# A nanobody against a rhodanese-like protein

The target is a rhodanese-like domain-containing protein from *Pontivivens ytuae*.

Target sequence: MVAEANTVVEHIPAADALGLVEHPDVQFIDLRDVREVHREGHIPGDYHCPRGMLEFWLDPTSEYAKSVFQQDKKYVFYCAAGMRSALAARTAQEMGLRNVAHIEDGFAGWRAAGGPVKERLRIL

Starting nanobody, numbered sequentially along the chain: QVQLQESGGGSVQAGGSLKLSCAASGRTISDFTLGWFRQAPGQDREFVATINSRGITYYADSVKGRFTISRDNAKNTGYLQMNSLKPEDTAVYYCAAFELYRDSLRRVRTYWGQGTQVTVSS

This is the structural model for those sequences.
Amino acid sequence: MVAEANTVVEHIPAADALGLVEHPDVQFIDLRDVREVHREGHIPGDYHCPRGMLEFWLDPTSEYAKSVFQQDKKYVFYCAAGMRSALAARTAQEMGLRNVAHIEDGFAGWRAAGGPVKERLRIL
Amino acid sequence: QVQLQESGGGSVQAGGSLKLSCAASGRTISDFTLGWFRQAPGQDREFVATINSRGITYYADSVKGRFTISRDNAKNTGYLQMNSLKPEDTAVYYCAAFELYRDSLRRVRTYWGQGTQVTVSS
Repeated sequence: MVAEANTVVEHIPAADALGLVEHPDVQFIDLRDVREVHREGHIPGDYHCPRGMLEFWLDPTSEYAKSVFQQDKKYVFYCAAGMRSALAARTAQEMGLRNVAHIEDGFAGWRAAGGPVKERLRIL
Repeated sequence: QVQLQESGGGSVQAGGSLKLSCAASGRTISDFTLGWFRQAPGQDREFVATINSRGITYYADSVKGRFTISRDNAKNTGYLQMNSLKPEDTAVYYCAAFELYRDSLRRVRTYWGQGTQVTVSS
């Protein structure tokens, strides 16, 4: 399932994705649950789109559509280990999102490469 | 085609300073992110610093406050100023350039230099 998705979706080693942090033509998309983000932090400059909301936020006809997905950018999806993001990136491509990729080892690979991490402030 | 050539490595005593240079040839790299990585014997290559085309910088925790990455796009060159050097900073330092293709697939391509040795003695 994941291996098959990776045959049709661009997957980027975390070390290469380091060159894209806050790049003006790139938008990182964090698919993790909000609790993972609060516990572990996130990639600077990303946009948080929990996996369960993705299709509704992508669909331009949905009342939940988000303008972040309507830009001329490379979208780099990530999750914890690269499994959810492979499947989500394939779904996004099938729905018409262009220039989609994901981080092949997810946030775990990002941390292993020593990539920068930003804490998310809790709002009570 | 991009070629990266590091220079400025060498030996220095702890507490000293070195400035590494990364000269690019073949193409202008002003739109690329530049980075420095290092590898000590028996260790994996580790991230040191990046600077993107807008000048936004990130540093590994181990070098924050001591190292400064910069770039001079007119010279097609990146730099790493290393101050307050420690024996733990001893490594081969590699320059990297990250290209985001704009027109076709928007793929990322990474170019590496051959490395320059930095040795910090106590």

All structures and outcomes here were computed by structure prediction, and none was measured in an assay.

## Contacts across the three CDRs

The first step made the binder swaps Asn52→Leu/Leu105→Ser. Asn52, in CDR2, hydrogen-bonded to the backbone of target Glu22, while Leu105, in CDR3, grazed target Glu10 and Lys74. The predicted complex was looser than with the parent, the best design so far, which therefore stayed. Leu52 lay against target Val21 and Glu22, and binder Ile56 lost Glu22. The missing hydrogen bond may have mattered in this setting.

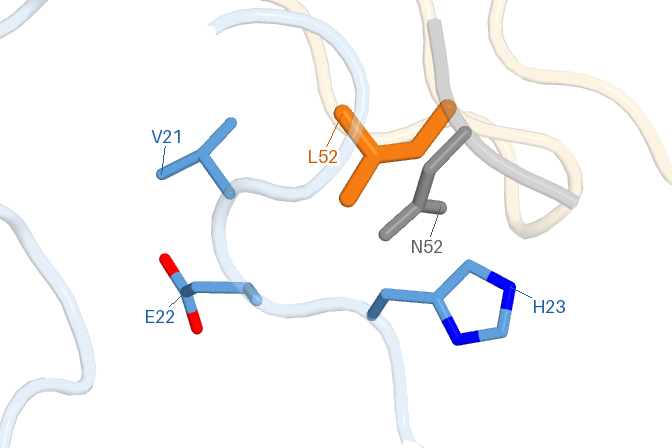
Asn52→Leu near target Val21, Glu22 and His23, with the old side chain gray, the new one orange and target residues blue. Dashes in these pictures mark polar contacts in a single prediction; the text follows the consensus of the predictions, so the two can differ.

Next came Leu105→Ser alone, at that same light contact. In terms of predicted binding, it was neither a gain nor a loss, and it was not kept. Ser105 brushed the same residues, though binder Val108 left target Ile12. This pointed to Leu52 as the earlier liability.

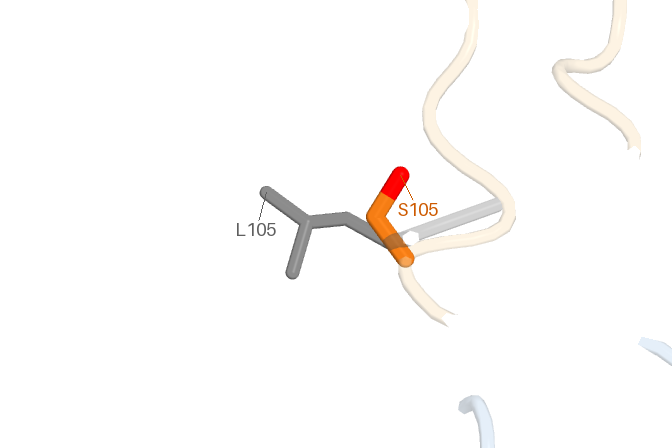
Leu105→Ser, with no target residue close enough to draw.

Thr33→Tyr replaced a CDR1 residue that sat against target Gly19 and hydrogen-bonded to its backbone. Predicted binding came out far weaker than for the parent, with no reliable placement of the binder. Glycine lets a partner approach closely, probably leaving too little room for a ring.

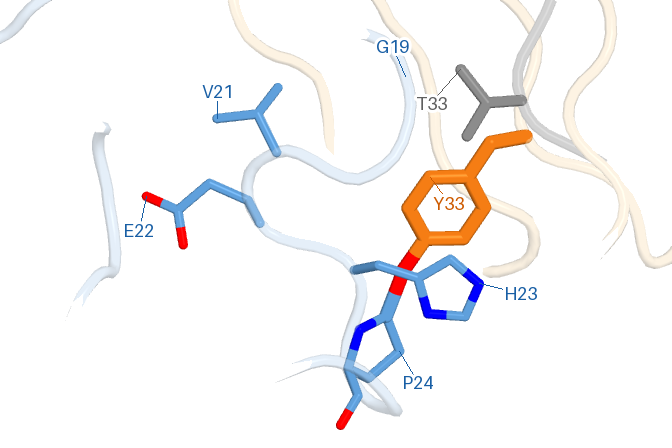
Thr33→Tyr near target Gly19, Val21, Glu22, His23 and Pro24.

Ser53→Thr/Arg107→Tyr changed two peripheral residues: Ser53 skimmed target Pro24, and Arg107 skimmed target Glu10 and Lys74. The modelled complex was looser than the parent's. Thr53 made no lasting contact, Tyr107 only brushed Glu10, and binder Val108 lost target Ile12. Removing a positive charge near Glu10 may have hurt, but neither swap was isolated.

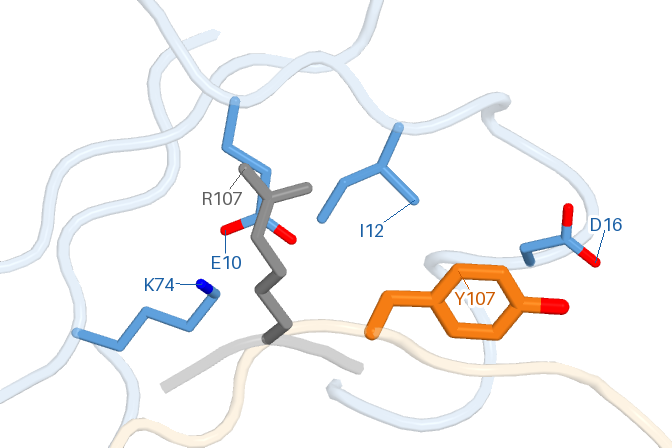
Arg107→Tyr near target Glu10, Ile12, Asp16 and Lys74.

In Arg54→Glu/Leu100→Pro, the old arginine rested on target Pro24 and the leucine on target His23, Asp25 and Lys74. For predicted binding this was a large setback, and the binder's position became uncertain. Proline could have distorted CDR3, or glutamate could have been repelled by this acidic stretch.

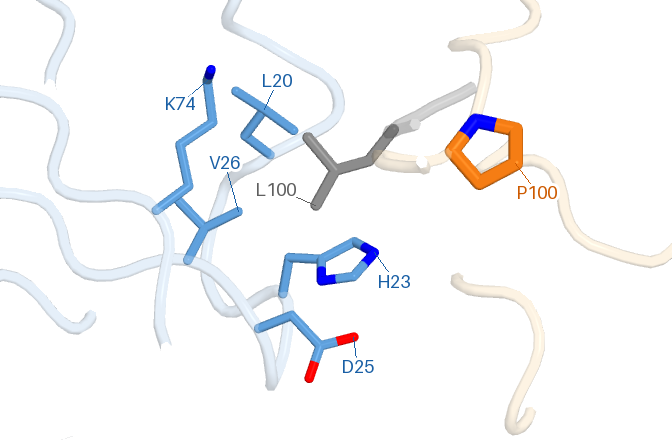
Leu100→Pro near target Leu20, His23, Asp25, Val26 and Lys74.

## CDR2 and the target loop around Glu22

Arg54→Leu/Leu105→Ser revisited the Pro24 contact and the light touch on target Glu10 and Lys74. Predicted binding came out stronger, and this became the parent. Leu54 still rested on Pro24, while Ser105 remained peripheral. Since Ser105 alone had been neutral, Leu54 probably supplied the gain, perhaps because an uncharged side chain suits proline's nonpolar ring.

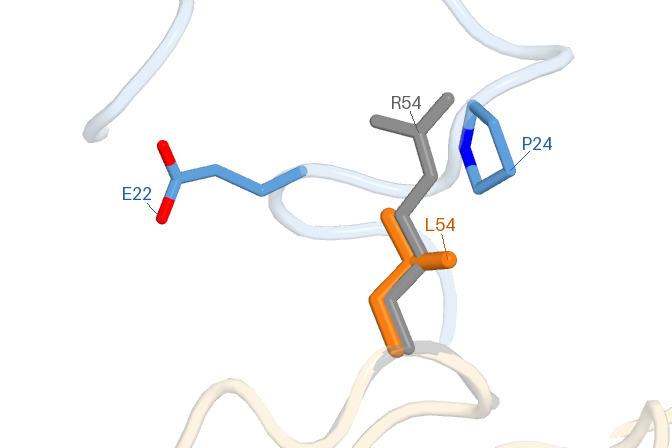
Arg54→Leu near target Glu22 and Pro24.

Asn52→Leu was then tried alone, replacing the hydrogen-bond partner of the target's Glu22 backbone. The complex was predicted to be far looser than with the parent, and no dependable pose emerged. With these neighbours, leucine apparently could not make up for the lost bond.

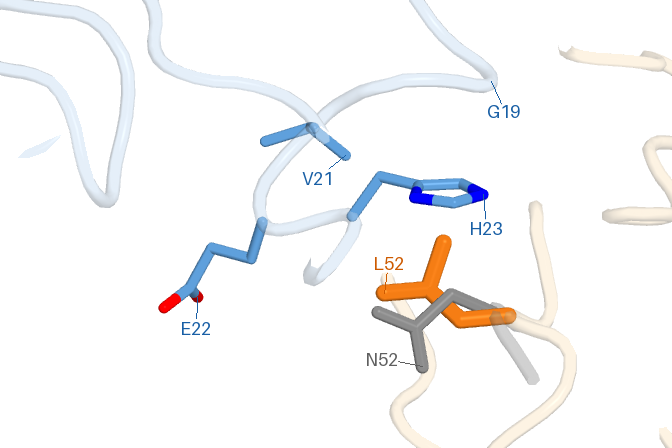
Asn52→Leu near target Gly19, Val21, Glu22 and His23.

Asn52→Asp/Ile56→Val altered both that hydrogen bond and Ile56's packing against target Glu22. In predicted binding, it fell far behind the parent. Asp52 merely grazed target Pro24, Val56 lost steady contact, and binder Thr33 lost its bond to Gly19. The binder's Phe47 shifted from target Leu18 toward Pro116. An acid beside Glu22 may have displaced the binder, though the shorter valine could share the blame.

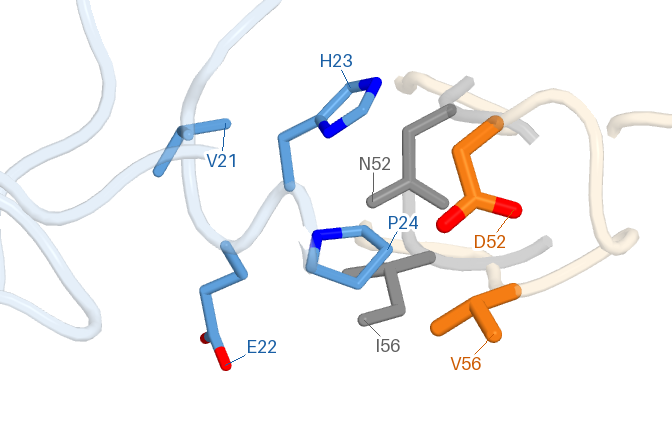
Asn52→Asp/Ile56→Val near target Val21, Glu22, His23 and Pro24.

## CDR3 from Lys74 to the Asp16 helix

Leu100→Arg/Arg106→Tyr came next. Leu100 now touched target Leu20, His23 and Lys74. Arg106 formed a salt bridge with target Asp72, bonded through its backbone to Lys74, and leaned on Lys74 and Asn99. Modelled binding came out far weaker, without a credible pose. Losing the salt bridge and putting a positive charge near Lys74 were both plausible causes.

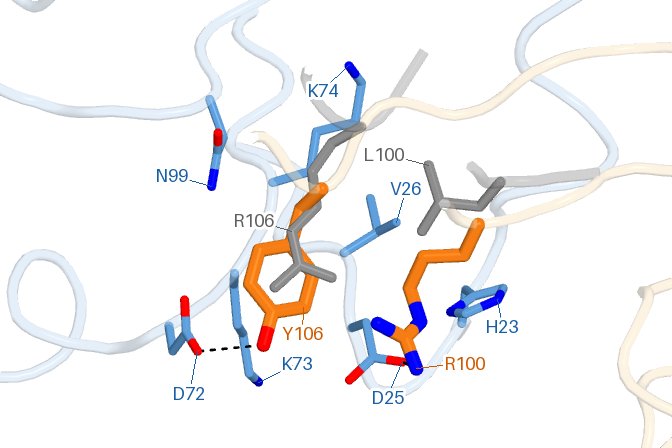
Leu100→Arg/Arg106→Tyr near target His23, Asp25, Val26, Asp72, Lys73, Lys74 and Asn99.

Arg106→Ala trimmed that same salt-bridging side chain to a methyl group. The predicted complex was looser than the parent's. Ala106 kept the backbone bond and still touched target Lys74 and Asn99, so the missing charge pair with Asp72 was the likely cost.

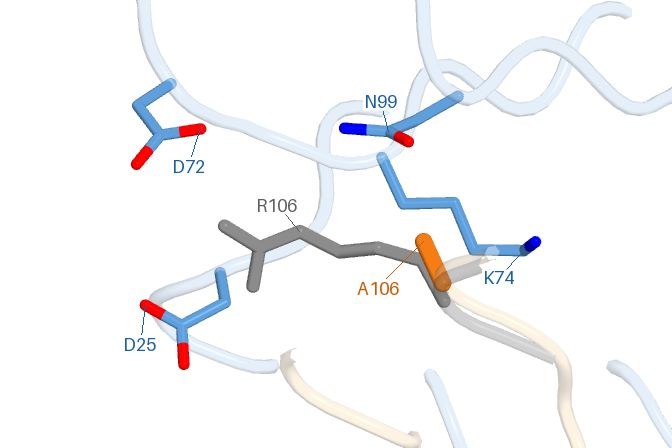
Arg106→Ala near target Asp25, Asp72, Lys74 and Asn99.

Phe98→Gln replaced a binder ring lying on target Asp16 and Gly19. In terms of predicted binding, it was a large step backward. Gln98 hydrogen-bonded to the backbone of target Asp16, Gly19 and Leu20, but binder Thr110 lost its bond to Asp16, and Leu100 and Val108 lost packing contacts. New hydrogen bonds must repay the cost of shedding water, and these seemingly could not replace a flat ring against the helix.

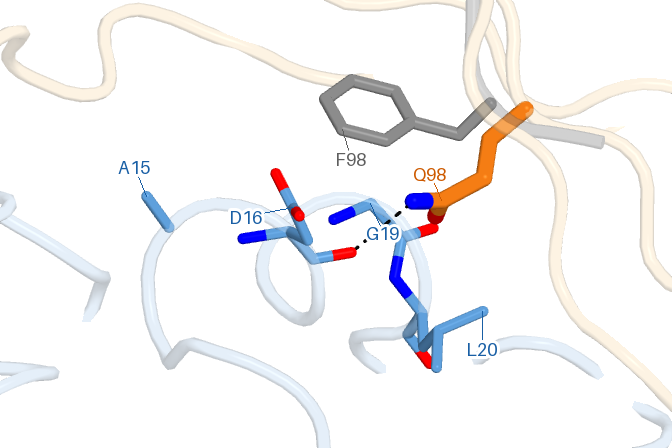
Phe98→Gln near target Ala15, Asp16, Gly19 and Leu20.

## The CDR2 flank and the neighbouring loops

Tyr58→His changed a residue that touched target Val21, Pro44 and Pro116 and hydrogen-bonded to Glu22. Computed binding came out stronger, making this the new parent. His58 kept those contacts, while the binder's framework residue Phe47 gained a backbone-to-backbone bond with target Ala113 and contact with Pro116. The smaller ring may have let the framework settle closer, although similar Phe47 contacts had appeared in poorer designs.

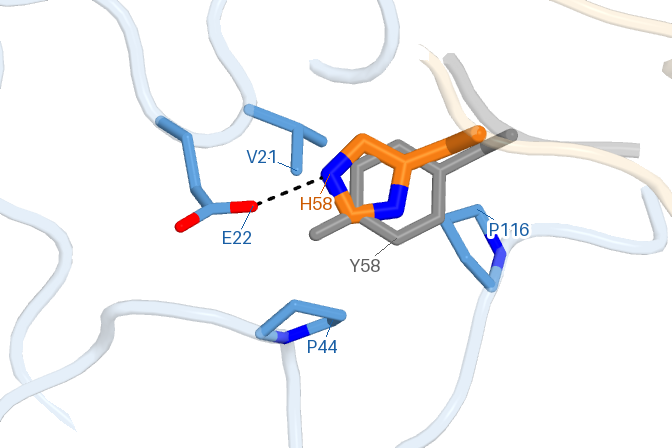
Tyr58→His near target Val21, Glu22, Pro44 and Pro116.

Phe32→Ala/Leu54→Thr paired a CDR1 residue that had no steady target contact with the residue on target Pro24. The complex was predicted to be looser than with the parent. Thr54 still met Pro24 and Ala32 stayed clear, so the contacts offered no explanation. Phe32 may have supported the binder's own loops.

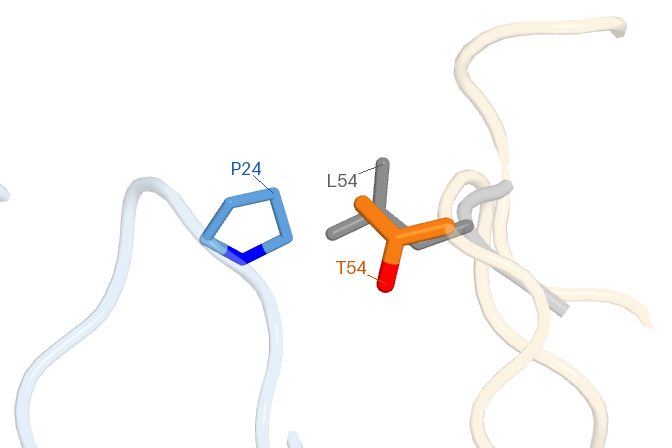
Leu54→Thr beside target Pro24.

Thr33→Tyr/Arg106→Glu replaced the binder's partners for target Gly19 and Asp72. Predicted binding suffered greatly, and the binder could not be placed with confidence. Tyr33 alone had done as much earlier, so any added harm from an acid facing Asp72 could not be judged.

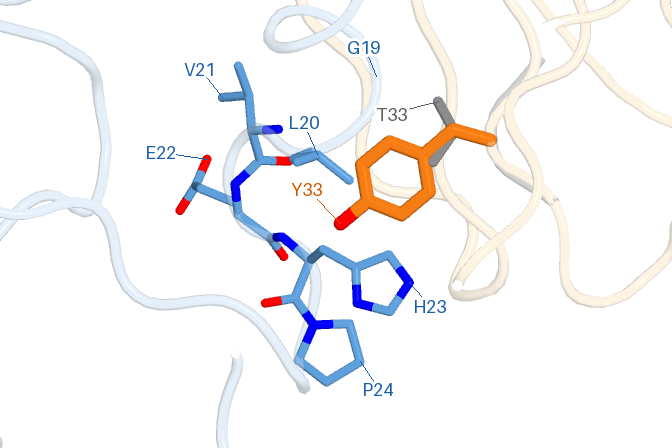
Thr33→Tyr, laid onto the earlier design's pose, near target Gly19, Leu20, Val21, Glu22, His23 and Pro24.

In Ser105→Asn/Arg106→Asn, the serine had skirted target Glu10 and Lys74, and the arginine had paired with Asp72. Modelled binding came out far weaker than for the parent. Asn106 kept the backbone bond to Lys74 but lost Asp72 and Asn99, Asn105 brushed only Glu10, and binder Val108 left target Ile12. The lost salt bridge probably contributed, though Asn105 may have too.

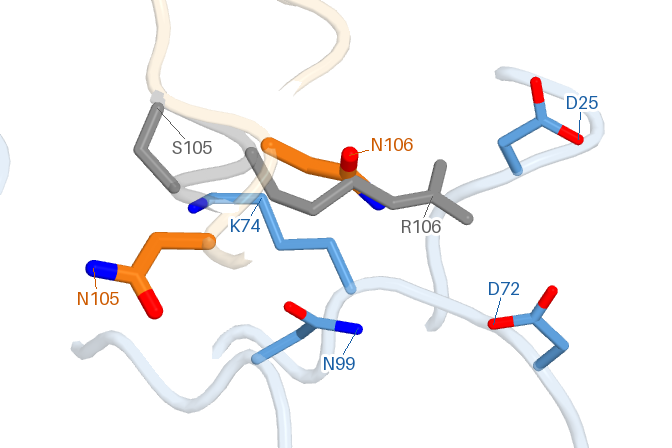
Ser105→Asn/Arg106→Asn near target Asp25, Asp72, Lys74 and Asn99.

Asn52→Leu/Leu54→Thr changed the residues meeting the target's Glu22 backbone and Pro24. The predicted complex was tighter, and this design became the parent. Leu52 now lay against target His23, Thr54 kept Pro24, and binder His58 traded Pro44 for packing against Glu22. Both swaps had appeared in losing designs, so context evidently mattered: the smaller Thr54, or the His58 now present, may have let leucine fit differently.

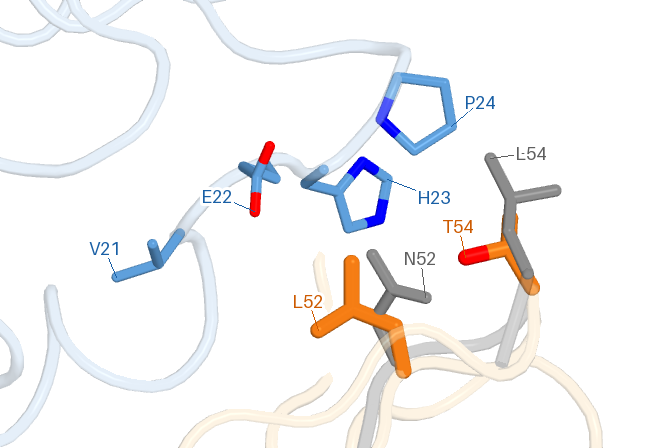
Asn52→Leu/Leu54→Thr near target Val21, Glu22, His23 and Pro24.

Ser104→Arg lengthened a CDR3 residue that only brushed target Asn99. In predicted binding it was neither a gain nor a loss, and it was not kept. Arg104 touched Asn99 just as lightly, suggesting a position largely open to solvent.

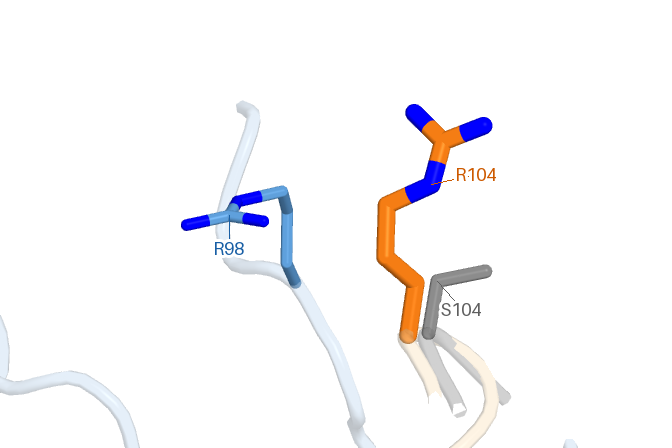
Ser104→Arg near target Arg98.

## The whole interface

The best design carried Asn52→Leu/Arg54→Thr/Tyr58→His/Leu105→Ser. It had a confidently modelled interface and was predicted to bind far better than the starting nanobody.

Final sequence: QVQLQESGGGSVQAGGSLKLSCAASGRTISDFTLGWFRQAPGQDREFVATILSTGITHYADSVKGRFTISRDNAKNTGYLQMNSLKPEDTAVYYCAAFELYRDSSRRVRTYWGQGTQVTVSS

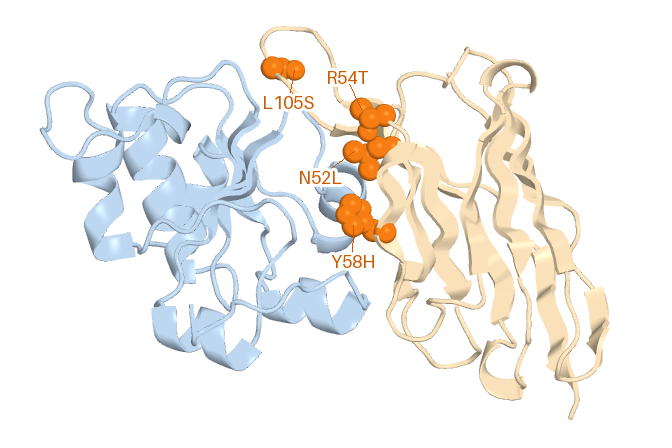
The final complex, with the target pale blue, the binder pale orange and side chains that differ from the start as orange spheres.

The predictions favored a close fit around target Asp16 and Gly19, with a small hydrogen-bonding residue at binder position 33, an aromatic ring at 98 and Thr110 bonding to Asp16. They also favored Arg106 opposite target Asp72. Nonpolar Phe37, Phe47 and Val108 covered target Leu18, Pro116, Ile12 and Leu20 throughout the final interface, though these binder positions were never varied.

Along target Val21 to Pro24, the models preferred histidine at binder position 58 and an uncharged residue at 54. Leucine at 52 paid off only alongside Thr54 and His58; otherwise asparagine was safer. Positions 104 and 105 tolerated the single swaps tried.

The predictions argued against bulk at 33, glutamine at 98 and losing Arg106. Acids at 52 or 54, and proline or arginine at 100, also looked risky, although each was tried only with another swap.